# Fitting a minibinder to an aldehyde-activating protein

This site on the aldehyde-activating protein from Hyphomicrobiales poses a mixed chemical problem. Nonpolar side chains on its strands lie among proline-rich loops, backbone polar groups and charged residues. A binder has to cover the greasy surface while leaving the polar groups with either a partner or access to water.

Target sequence: MMTKFTGGCLCGTVTYSCEIDPPLMMNCHCSDCRKAMGSVHATTMFVPEDSVTIKGYPRTYDHGADSGSNMTKMFCENCGSQLFSKNTSRPGGIGIRAGSVDDPSVIKPMMNIFLSSALPTTPLDPNLPQHQKMPG

Starting binder, 92 residues: GKEANFGNFDVNDDSPENFIFILYFGIQYIARKGKASKKFIKYLEKRIKKAKNKKKKALLKRMLKKLKENPLDKKTVRELREIFPEIIFVSQ

This is the structural model for those sequences.
Amino acid sequence: MMTKFTGGCLCGTVTYSCEIDPPLMMNCHCSDCRKAMGSVHATTMFVPEDSVTIKGYPRTYDHGADSGSNMTKMFCENCGSQLFSKNTSRPGGIGIRAGSVDDPSVIKPMMNIFLSSALPTTPLDPNLPQHQKMPG
Amino acid sequence: GKEANFGNFDVNDDSPENFIFILYFGIQYIARKGKASKKFIKYLEKRIKKAKNKKKKALLKRMLKKLKENPLDKKTVRELREIFPEIIFVSQ
Repeated sequence: MMTKFTGGCLCGTVTYSCEIDPPLMMNCHCSDCRKAMGSVHATTMFVPEDSVTIKGYPRTYDHGADSGSNMTKMFCENCGSQLFSKNTSRPGGIGIRAGSVDDPSVIKPMMNIFLSSALPTTPLDPNLPQHQKMPG
Repeated sequence: GKEANFGNFDVNDDSPENFIFILYFGIQYIARKGKASKKFIKYLEKRIKKAKNKKKKALLKRMLKKLKENPLDKKTVRELREIFPEIIFVSQ
């Protein structure tokens, strides 16, 4: 069953659409995600990059992950909203920041990851799988 | 920093983050193309051969069997998505 959703940045200059089978959605508590989003965690929808159509020109920020991968965060240069994150060392997938979707009813996270880096005050849905890092 | 690795996959990478993304993107490829990619089939065969957990091995074999059925249909994608979380949460 295909899921279609749209979203964009605060000011509307960068928007996207995606139509795919349900995305892989995870609440990431890693410190890079927290700092990049200015948030207690980052709910992220992982999809094939070619399933996303982007309108506008997000700006990029490149950084290294502990794995040795090069990561690219993508944000609106006008309003600052971060919309995407991807691993440019292993292209083909893209993470969409779930808070940017137009219809939030599509947001159905499947698990919490990197809880070893979670803030102690973060409320957690006890019905979701809880992983200190990635599930194995 | 510590970031989830959600890029493209390597059939020789046994890391947990690679496993979850390979399964997910393999299923998405089938949903879009109506058949499994050769890379995905090769990966499943390798993981079945290396699996030590009996339940995980059986789940991977069940997934591979469904993928070899021809023609594939939307029920096959649904079944693969049902197997996916069971494989992820089986400890090894």

All structures and effects on binding described here are computed predictions, and none has been measured. Each design makes one or more swaps in the template, meaning the best design so far, and is compared with it.

## Helix 1 and the target's loops

Q: Would P16->Y make the binder better?

A: Probably not; it is predicted to be worse. P16, in binder helix 1, rests against the target's terminal G136. With tyrosine there, the binder cannot be placed reliably. Proline's compact ring may suit this spot better than a bulky aromatic group.

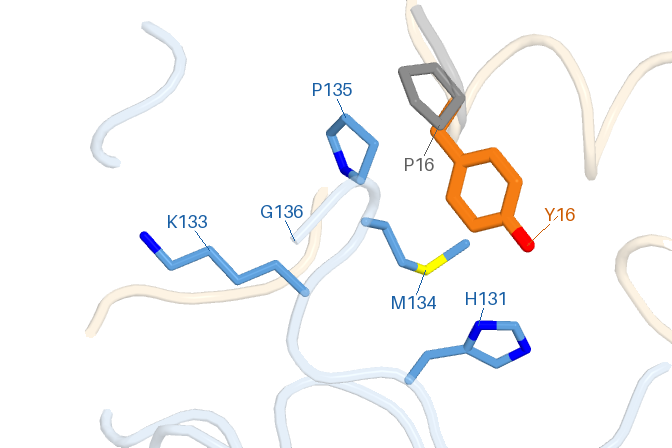
P16->Y, with the old side chain in gray, the new one in orange, and target residues including M134, P135 and G136 in blue. Only one of the repeated predictions is pictured each time, with dashes for its possible hydrogen bonds; only those that persist from model to model count as bonds in the text.

Q: Is it correct to say that E3->M/F6->L/Q28->K outperforms the template?

A: No, it is predicted to underperform. In the binder's opening loop, E3 has no stable contact and F6 grazes target G93. Binder Q28 lies against target I20, D21 and P48 and hydrogen-bonds to the D21 backbone. Lysine may fit that niche poorly, but the variant's position is uncertain and no swap can be singled out.

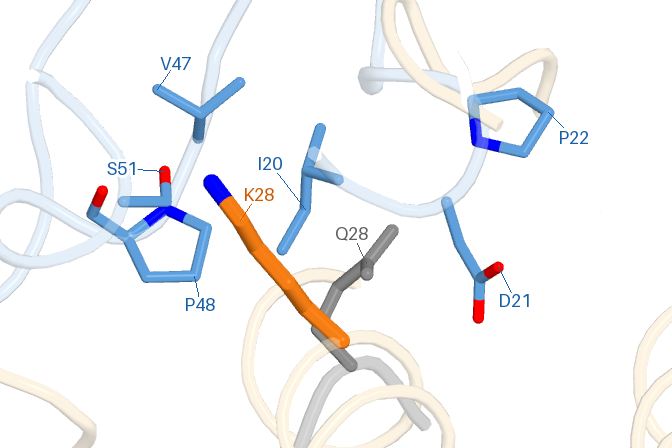
Q28->K, overlaid on the template's pose, near target I20, D21 and P48.

## Helix 4 and the edges of the site

Q: Could you tell me whether R81->E loses or gains affinity?

A: It is predicted to lose affinity. R81, in binder helix 4, forms a salt bridge with target D21, and the glutamate variant has no dependable pose. Setting one negative charge beside another probably causes repulsion.

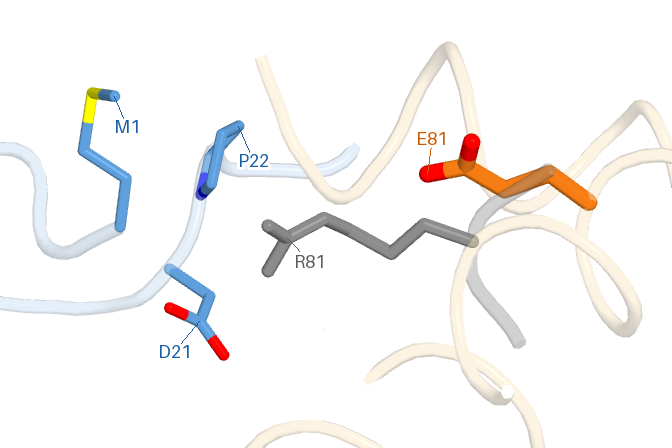
R81->E, overlaid on the template's pose, beside target M1, D21 and P22.

Q: Imagine a binder that differs from the template only by R81->Q. How would its affinity compare?

A: Predicted affinity is roughly unchanged. Glutamine gives up the bridge to target D21, and the binder shifts, also losing the bridge from its R32 to target D50. New contacts may compensate, including binder F9 against target P48 and a hydrogen bond from binder S15 to target R90. A neutral residue seems easier to accommodate here than an acidic one.

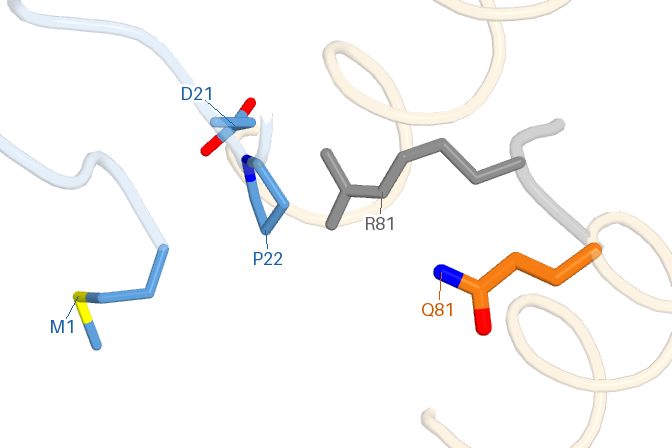
R81->Q beside target M1, D21 and P22.

Q: Would E17->M improve the binder?

A: Probably not; modelled binding looks unchanged. E17, in binder helix 1, touches target M134, and methionine reaches target M26 as well. However, the pose shifts, binder F21 loses its own contact with M26, and the salt bridge to target D50 opens. The gains and losses may cancel.

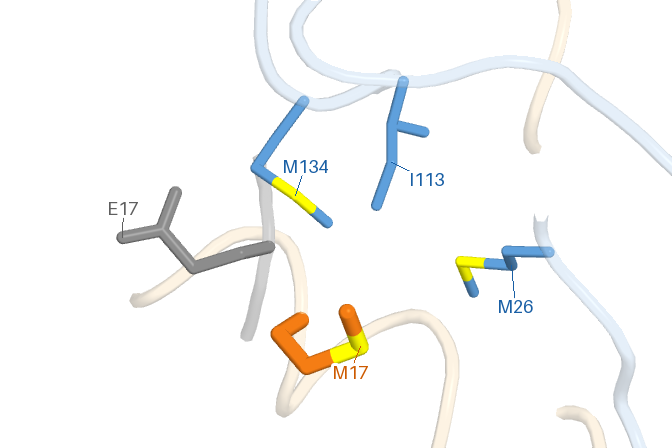
E17->M near target M26, I113 and M134.

Q: Is it fair to say that F84->L outperforms the template?

A: Yes, by a large predicted margin, and this design becomes the template. F84, in binder helix 4, lies against target L24 and M110, whereas leucine makes no lasting contact. The binder resettles: its K56 hydrogen-bonds to the backbone of target G136, its R81 meets target P22, and its I88 meets target P129. The salt bridge from binder D13 to target R90 is lost. The benefit seems indirect, as if the larger ring props the binder away from a better fit.

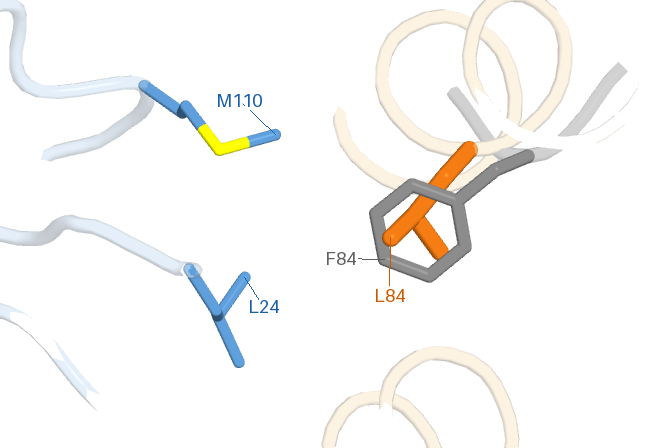
F84->L beside target L24 and M110.

## The nonpolar face of helix 1

Q: Does F6->K/I20->Y/F25->I lose or gain affinity relative to the template, which now carries L84?

A: It suffers a large predicted loss. In the template, binder F6 contacts target P48, binder I20 contacts target L24 and P135, and binder F25 covers target V47, P48 and G93. The variant has no reliable placement. Added charge, added bulk and the loss of a flat ring could each disturb this nonpolar packing.

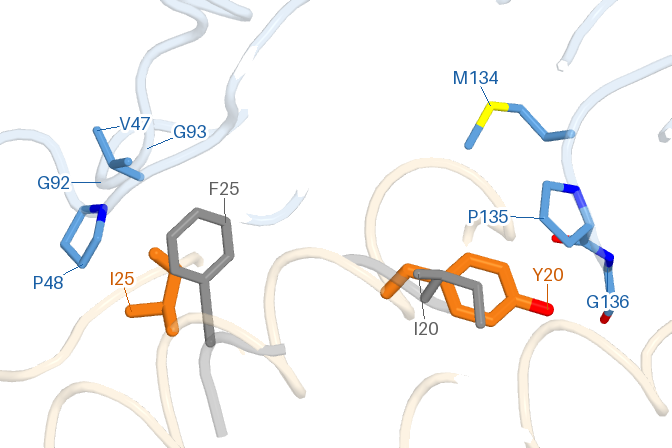
F25->I and I20->Y with target V47, P48, G93 and P135.

Q: Suppose the only difference is F21->K. How would affinity compare?

A: It is expected to be far lower. Binder F21 sits among target L24, M26, F46 and M134, and with lysine no convincing complex emerges. Burying a charge in this greasy cluster would strip away its water without supplying a partner, a likely reason for the drop.

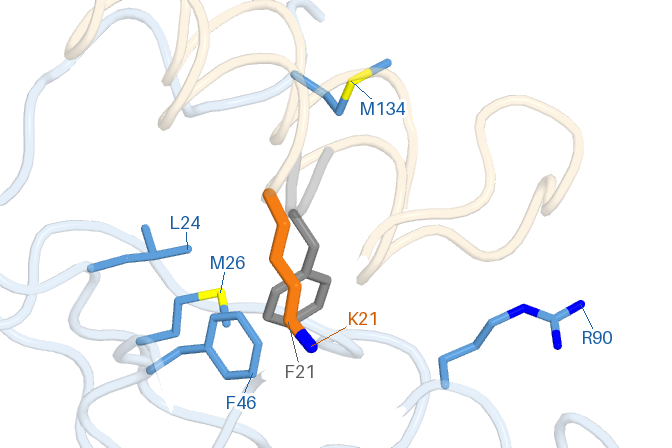
F21->K among target L24, M26, F46, R90 and M134.

Q: Would F19->L/K74->F/F89->Q make the binder better?

A: Probably not; the prediction is much worse. Binder F19 touches target G136, while in helix 4, F89 touches target P129 and K74 has no regular partner. The design removes two contacting rings and adds one that may be left exposed. Its pose is uncertain, so the contacts cannot say which swap does the harm.

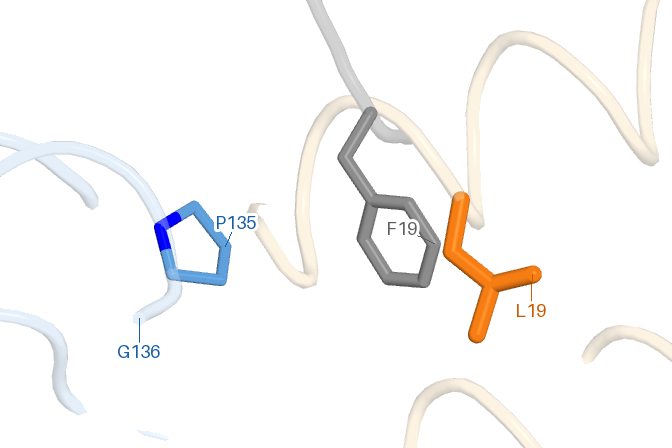
F19->L beside target P135 and G136.

Q: Is it correct that G7->Y/I20->F/R81->Y outperforms the template?

A: No, it is predicted to fall far behind. G7, in the binder's loop, makes no stable contact. Binder I20 fits against target L24 and P135, and binder R81 bridges to target D21 and touches P22. With the added rings the binder finds no clear seat. Crowding or lost glycine flexibility could be responsible.

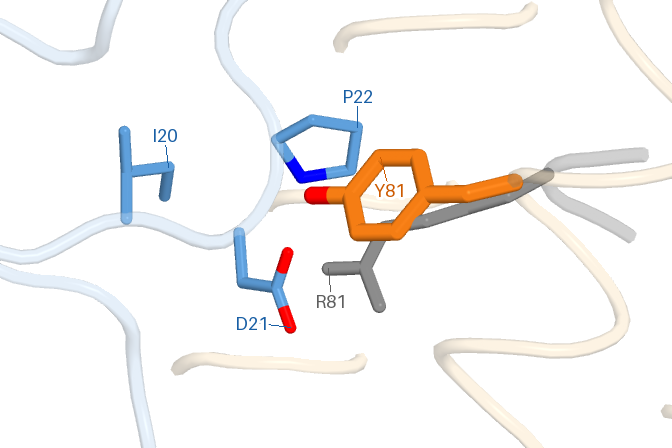
R81->Y near target I20, D21 and P22.

## Around the target's prolines and aspartates

Q: Could you say whether A4->D/Q28->Y/P71->K loses or gains affinity?

A: Neither, according to the prediction, so the template stays. Binder Y28 keeps the contact with target I20, adds P48, and trades a hydrogen bond to the P22 backbone for one to D50. Binder D4 loses alanine's faint touch on target D50 and G92, binder R81 slips off target P22, and loop position 71 stays unengaged. In this combination, an aromatic residue is tolerated at position 28.

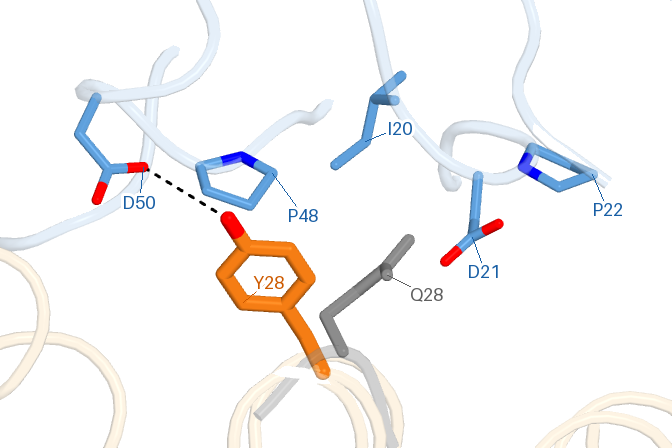
Q28->Y among target I20, P22, P48 and D50.

Q: Imagine changing only R81->L. How would affinity compare?

A: Predicted affinity is higher, and L81 joins L84 in the template. Leucine gives up the salt bridge to target D21 but stays against P22, and binder R32 gains a contact with target P48. An exposed salt bridge often contributes little because water competes for both charges. A compact nonpolar group on the proline ring may be worth more.

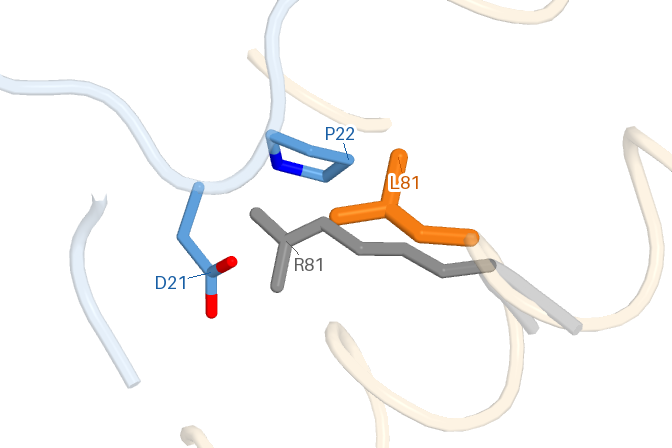
R81->L beside target D21 and P22.

Q: Would Y24->L make the binder better?

A: Probably not; computed binding looks far worse. Y24, in binder helix 1, lies on target P23 and L24 while hydrogen-bonding to the P22 backbone. The leucine variant cannot be positioned with confidence. Leucine is nonpolar but lacks tyrosine's reach and hydroxyl, and either may matter.

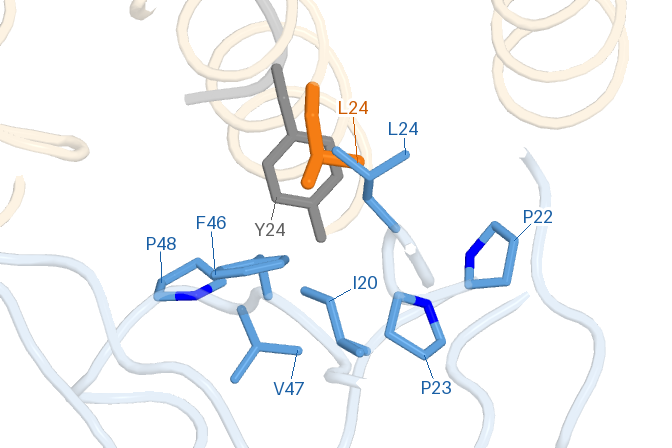
Y24->L near target P22, P23, L24 and F46.

## The binder's opening loop and helix 1

Q: Is it accurate to say that F6->L/L81->I/F89->K outperforms the template?

A: Yes, it is predicted to do better, and all three swaps enter the template. Binder L6 keeps the contact with target P48 and adds G92. Binder I81 stays on target P22, and K89 only brushes target P129, as the template's F89 does. Binder Q92 loses a hydrogen bond to the backbone of target Q130. The extra loop packing may help, but no swap is isolated. F6->L also appears in the lower-ranked design with E3->M/Q28->K, so it is no guarantee of a gain.

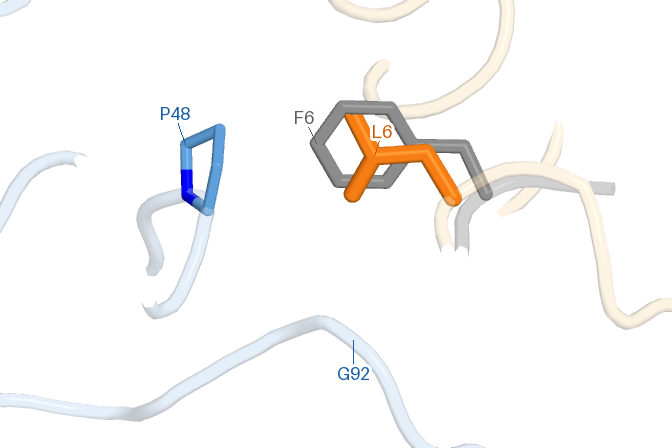
F6->L beside target P48 and G92.

Q: Please tell me, does A4->R lose or gain affinity?

A: Neither gain nor loss is predicted. Binder A4 nestles against target D50 and G92, with its backbone hydrogen-bonded to D50. Arginine forms no persistent contact, despite the nearby acid. The lost contacts apparently contribute little.

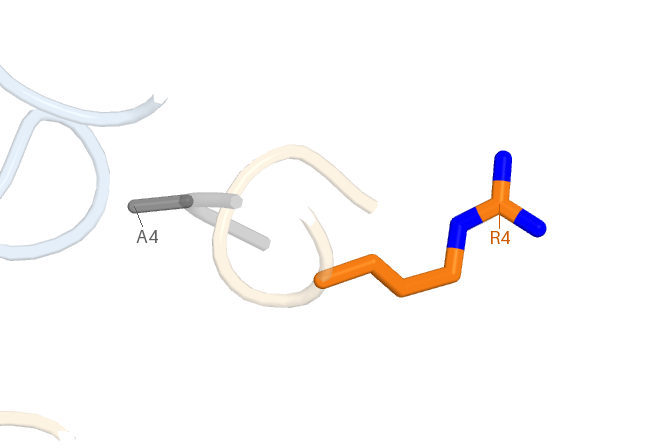
A4->R, with the old binder overlaid on the new pose and no target residue close enough to draw.

Q: Picture the template with only E17->Y. How would its affinity compare?

A: Modelled affinity is comparable, and E17 stays. Tyrosine keeps the contact with target M134 and also reaches S67, F114 and K133. As with methionine here, touching more of the target brings no clear benefit, and the contacts alone do not explain why.

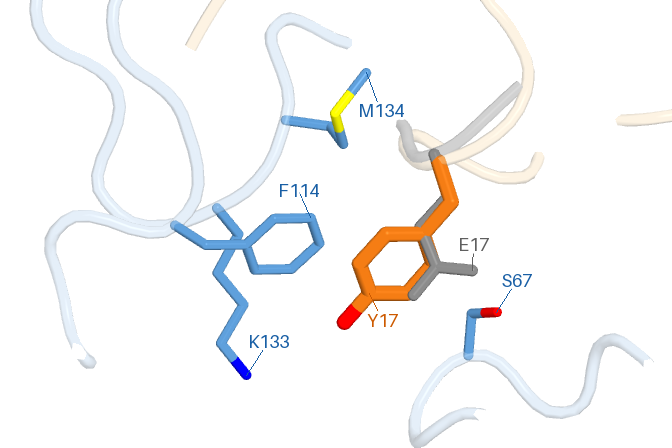
E17->Y among target S67, F114, K133 and M134.

Q: Would A4->N improve the binder?

A: Probably not; the prediction looks unchanged. Asparagine loses alanine's interactions with target D50 and only skims G92. Like the arginine variant, this suggests that the interface depends little on this part of the binder's loop.

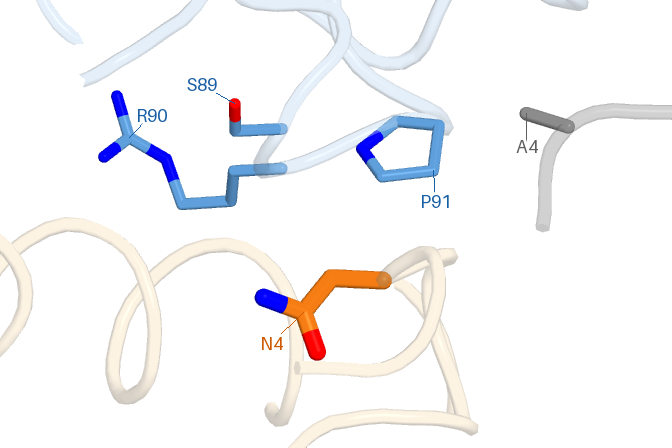
A4->N, with the old binder overlaid on the new pose, near target S89, R90 and P91.

Q: Is it correct to say that E17->D/Y24->R/S91->E outperforms the template?

A: No, it is predicted to underperform severely. In the template, binder E17 touches target M134, binder S91 touches target P135, and binder Y24 engages target P22, P23 and L24. The variant has no trustworthy pose. Losing tyrosine is a plausible cause, given the Y24->L result, although the other swaps may contribute.

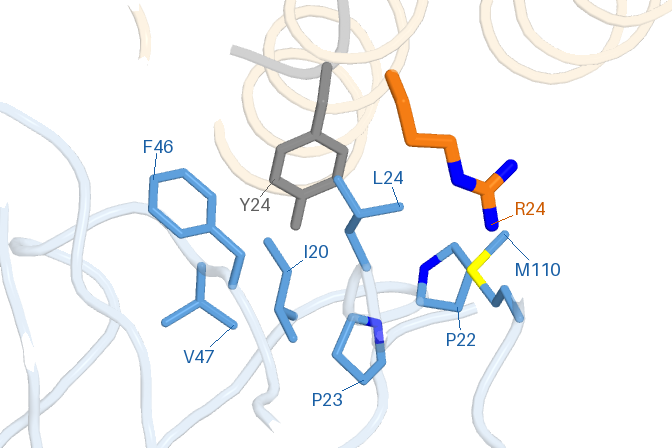
Y24->R near target P22, P23, L24 and F46.

Q: Could you tell me whether F21->N loses or gains affinity?

A: It loses a great deal of predicted affinity. Binder F21 contacts target L24, M26, F46, R90 and M134, whereas asparagine scarcely reaches F46. Binder F25 picks up target F46, but binder L6 and S91 lose target P48 and P135, respectively. Together with the lysine result, this points to a need for a large nonpolar side chain.

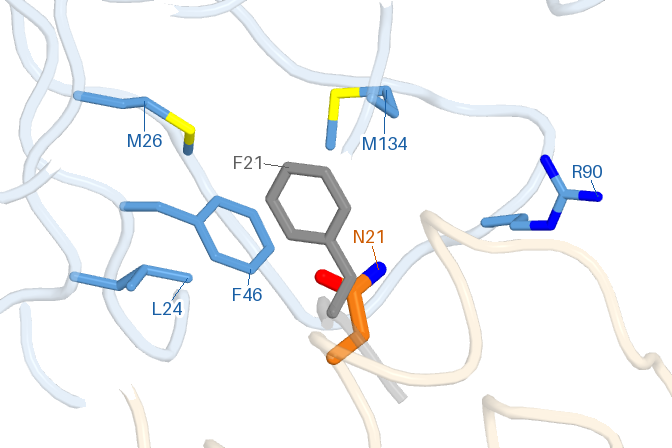
F21->N among target L24, M26, F46, R90 and M134.

## The whole interface

The best design overall carries F6->L/R81->I/F84->L/F89->K. It is predicted to bind far better than the start, and its interface is modelled with confidence.

Its sequence: GKEANLGNFDVNDDSPENFIFILYFGIQYIARKGKASKKFIKYLEKRIKKAKNKKKKALLKRMLKKLKENPLDKKTVRELIEILPEIIKVSQ

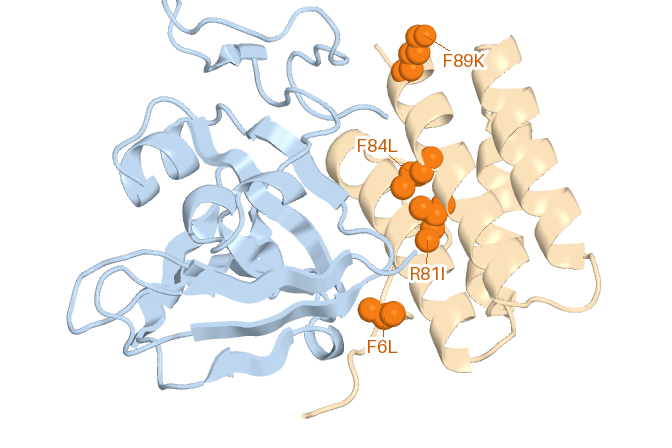
The whole complex, with the target in pale blue, the binder in pale orange, and side chains that differ from the start as orange spheres.

The predictions favor an interface carried by binder helix 1. The clearest needs are phenylalanine at position 21, against target L24, M26, F46 and M134, and tyrosine at position 24, combining packing with a hydrogen bond to the target backbone. Binder P16 is also worth keeping. Binder F19, I20 and F25 extend the nonpolar face, though the evidence for them comes only from combined swaps.

In binder helix 4, the predictions favor moderate aliphatic side chains: leucine over phenylalanine at position 84, and leucine or isoleucine at 81, against target P22. Binder L6 and K89 are supported only as part of a group. Binder positions 4 and 17 accept quite different side chains with little predicted effect.

The changes to avoid in the binder are charged or small polar residues at 21, loss of the tyrosine at 24, an acid at 81 facing target D21, and probably aromatic bulk at 16 or 20. At this site, predicted binding seems to depend more on well-fitted nonpolar side chains than on salt bridges or extra contacts at the rim.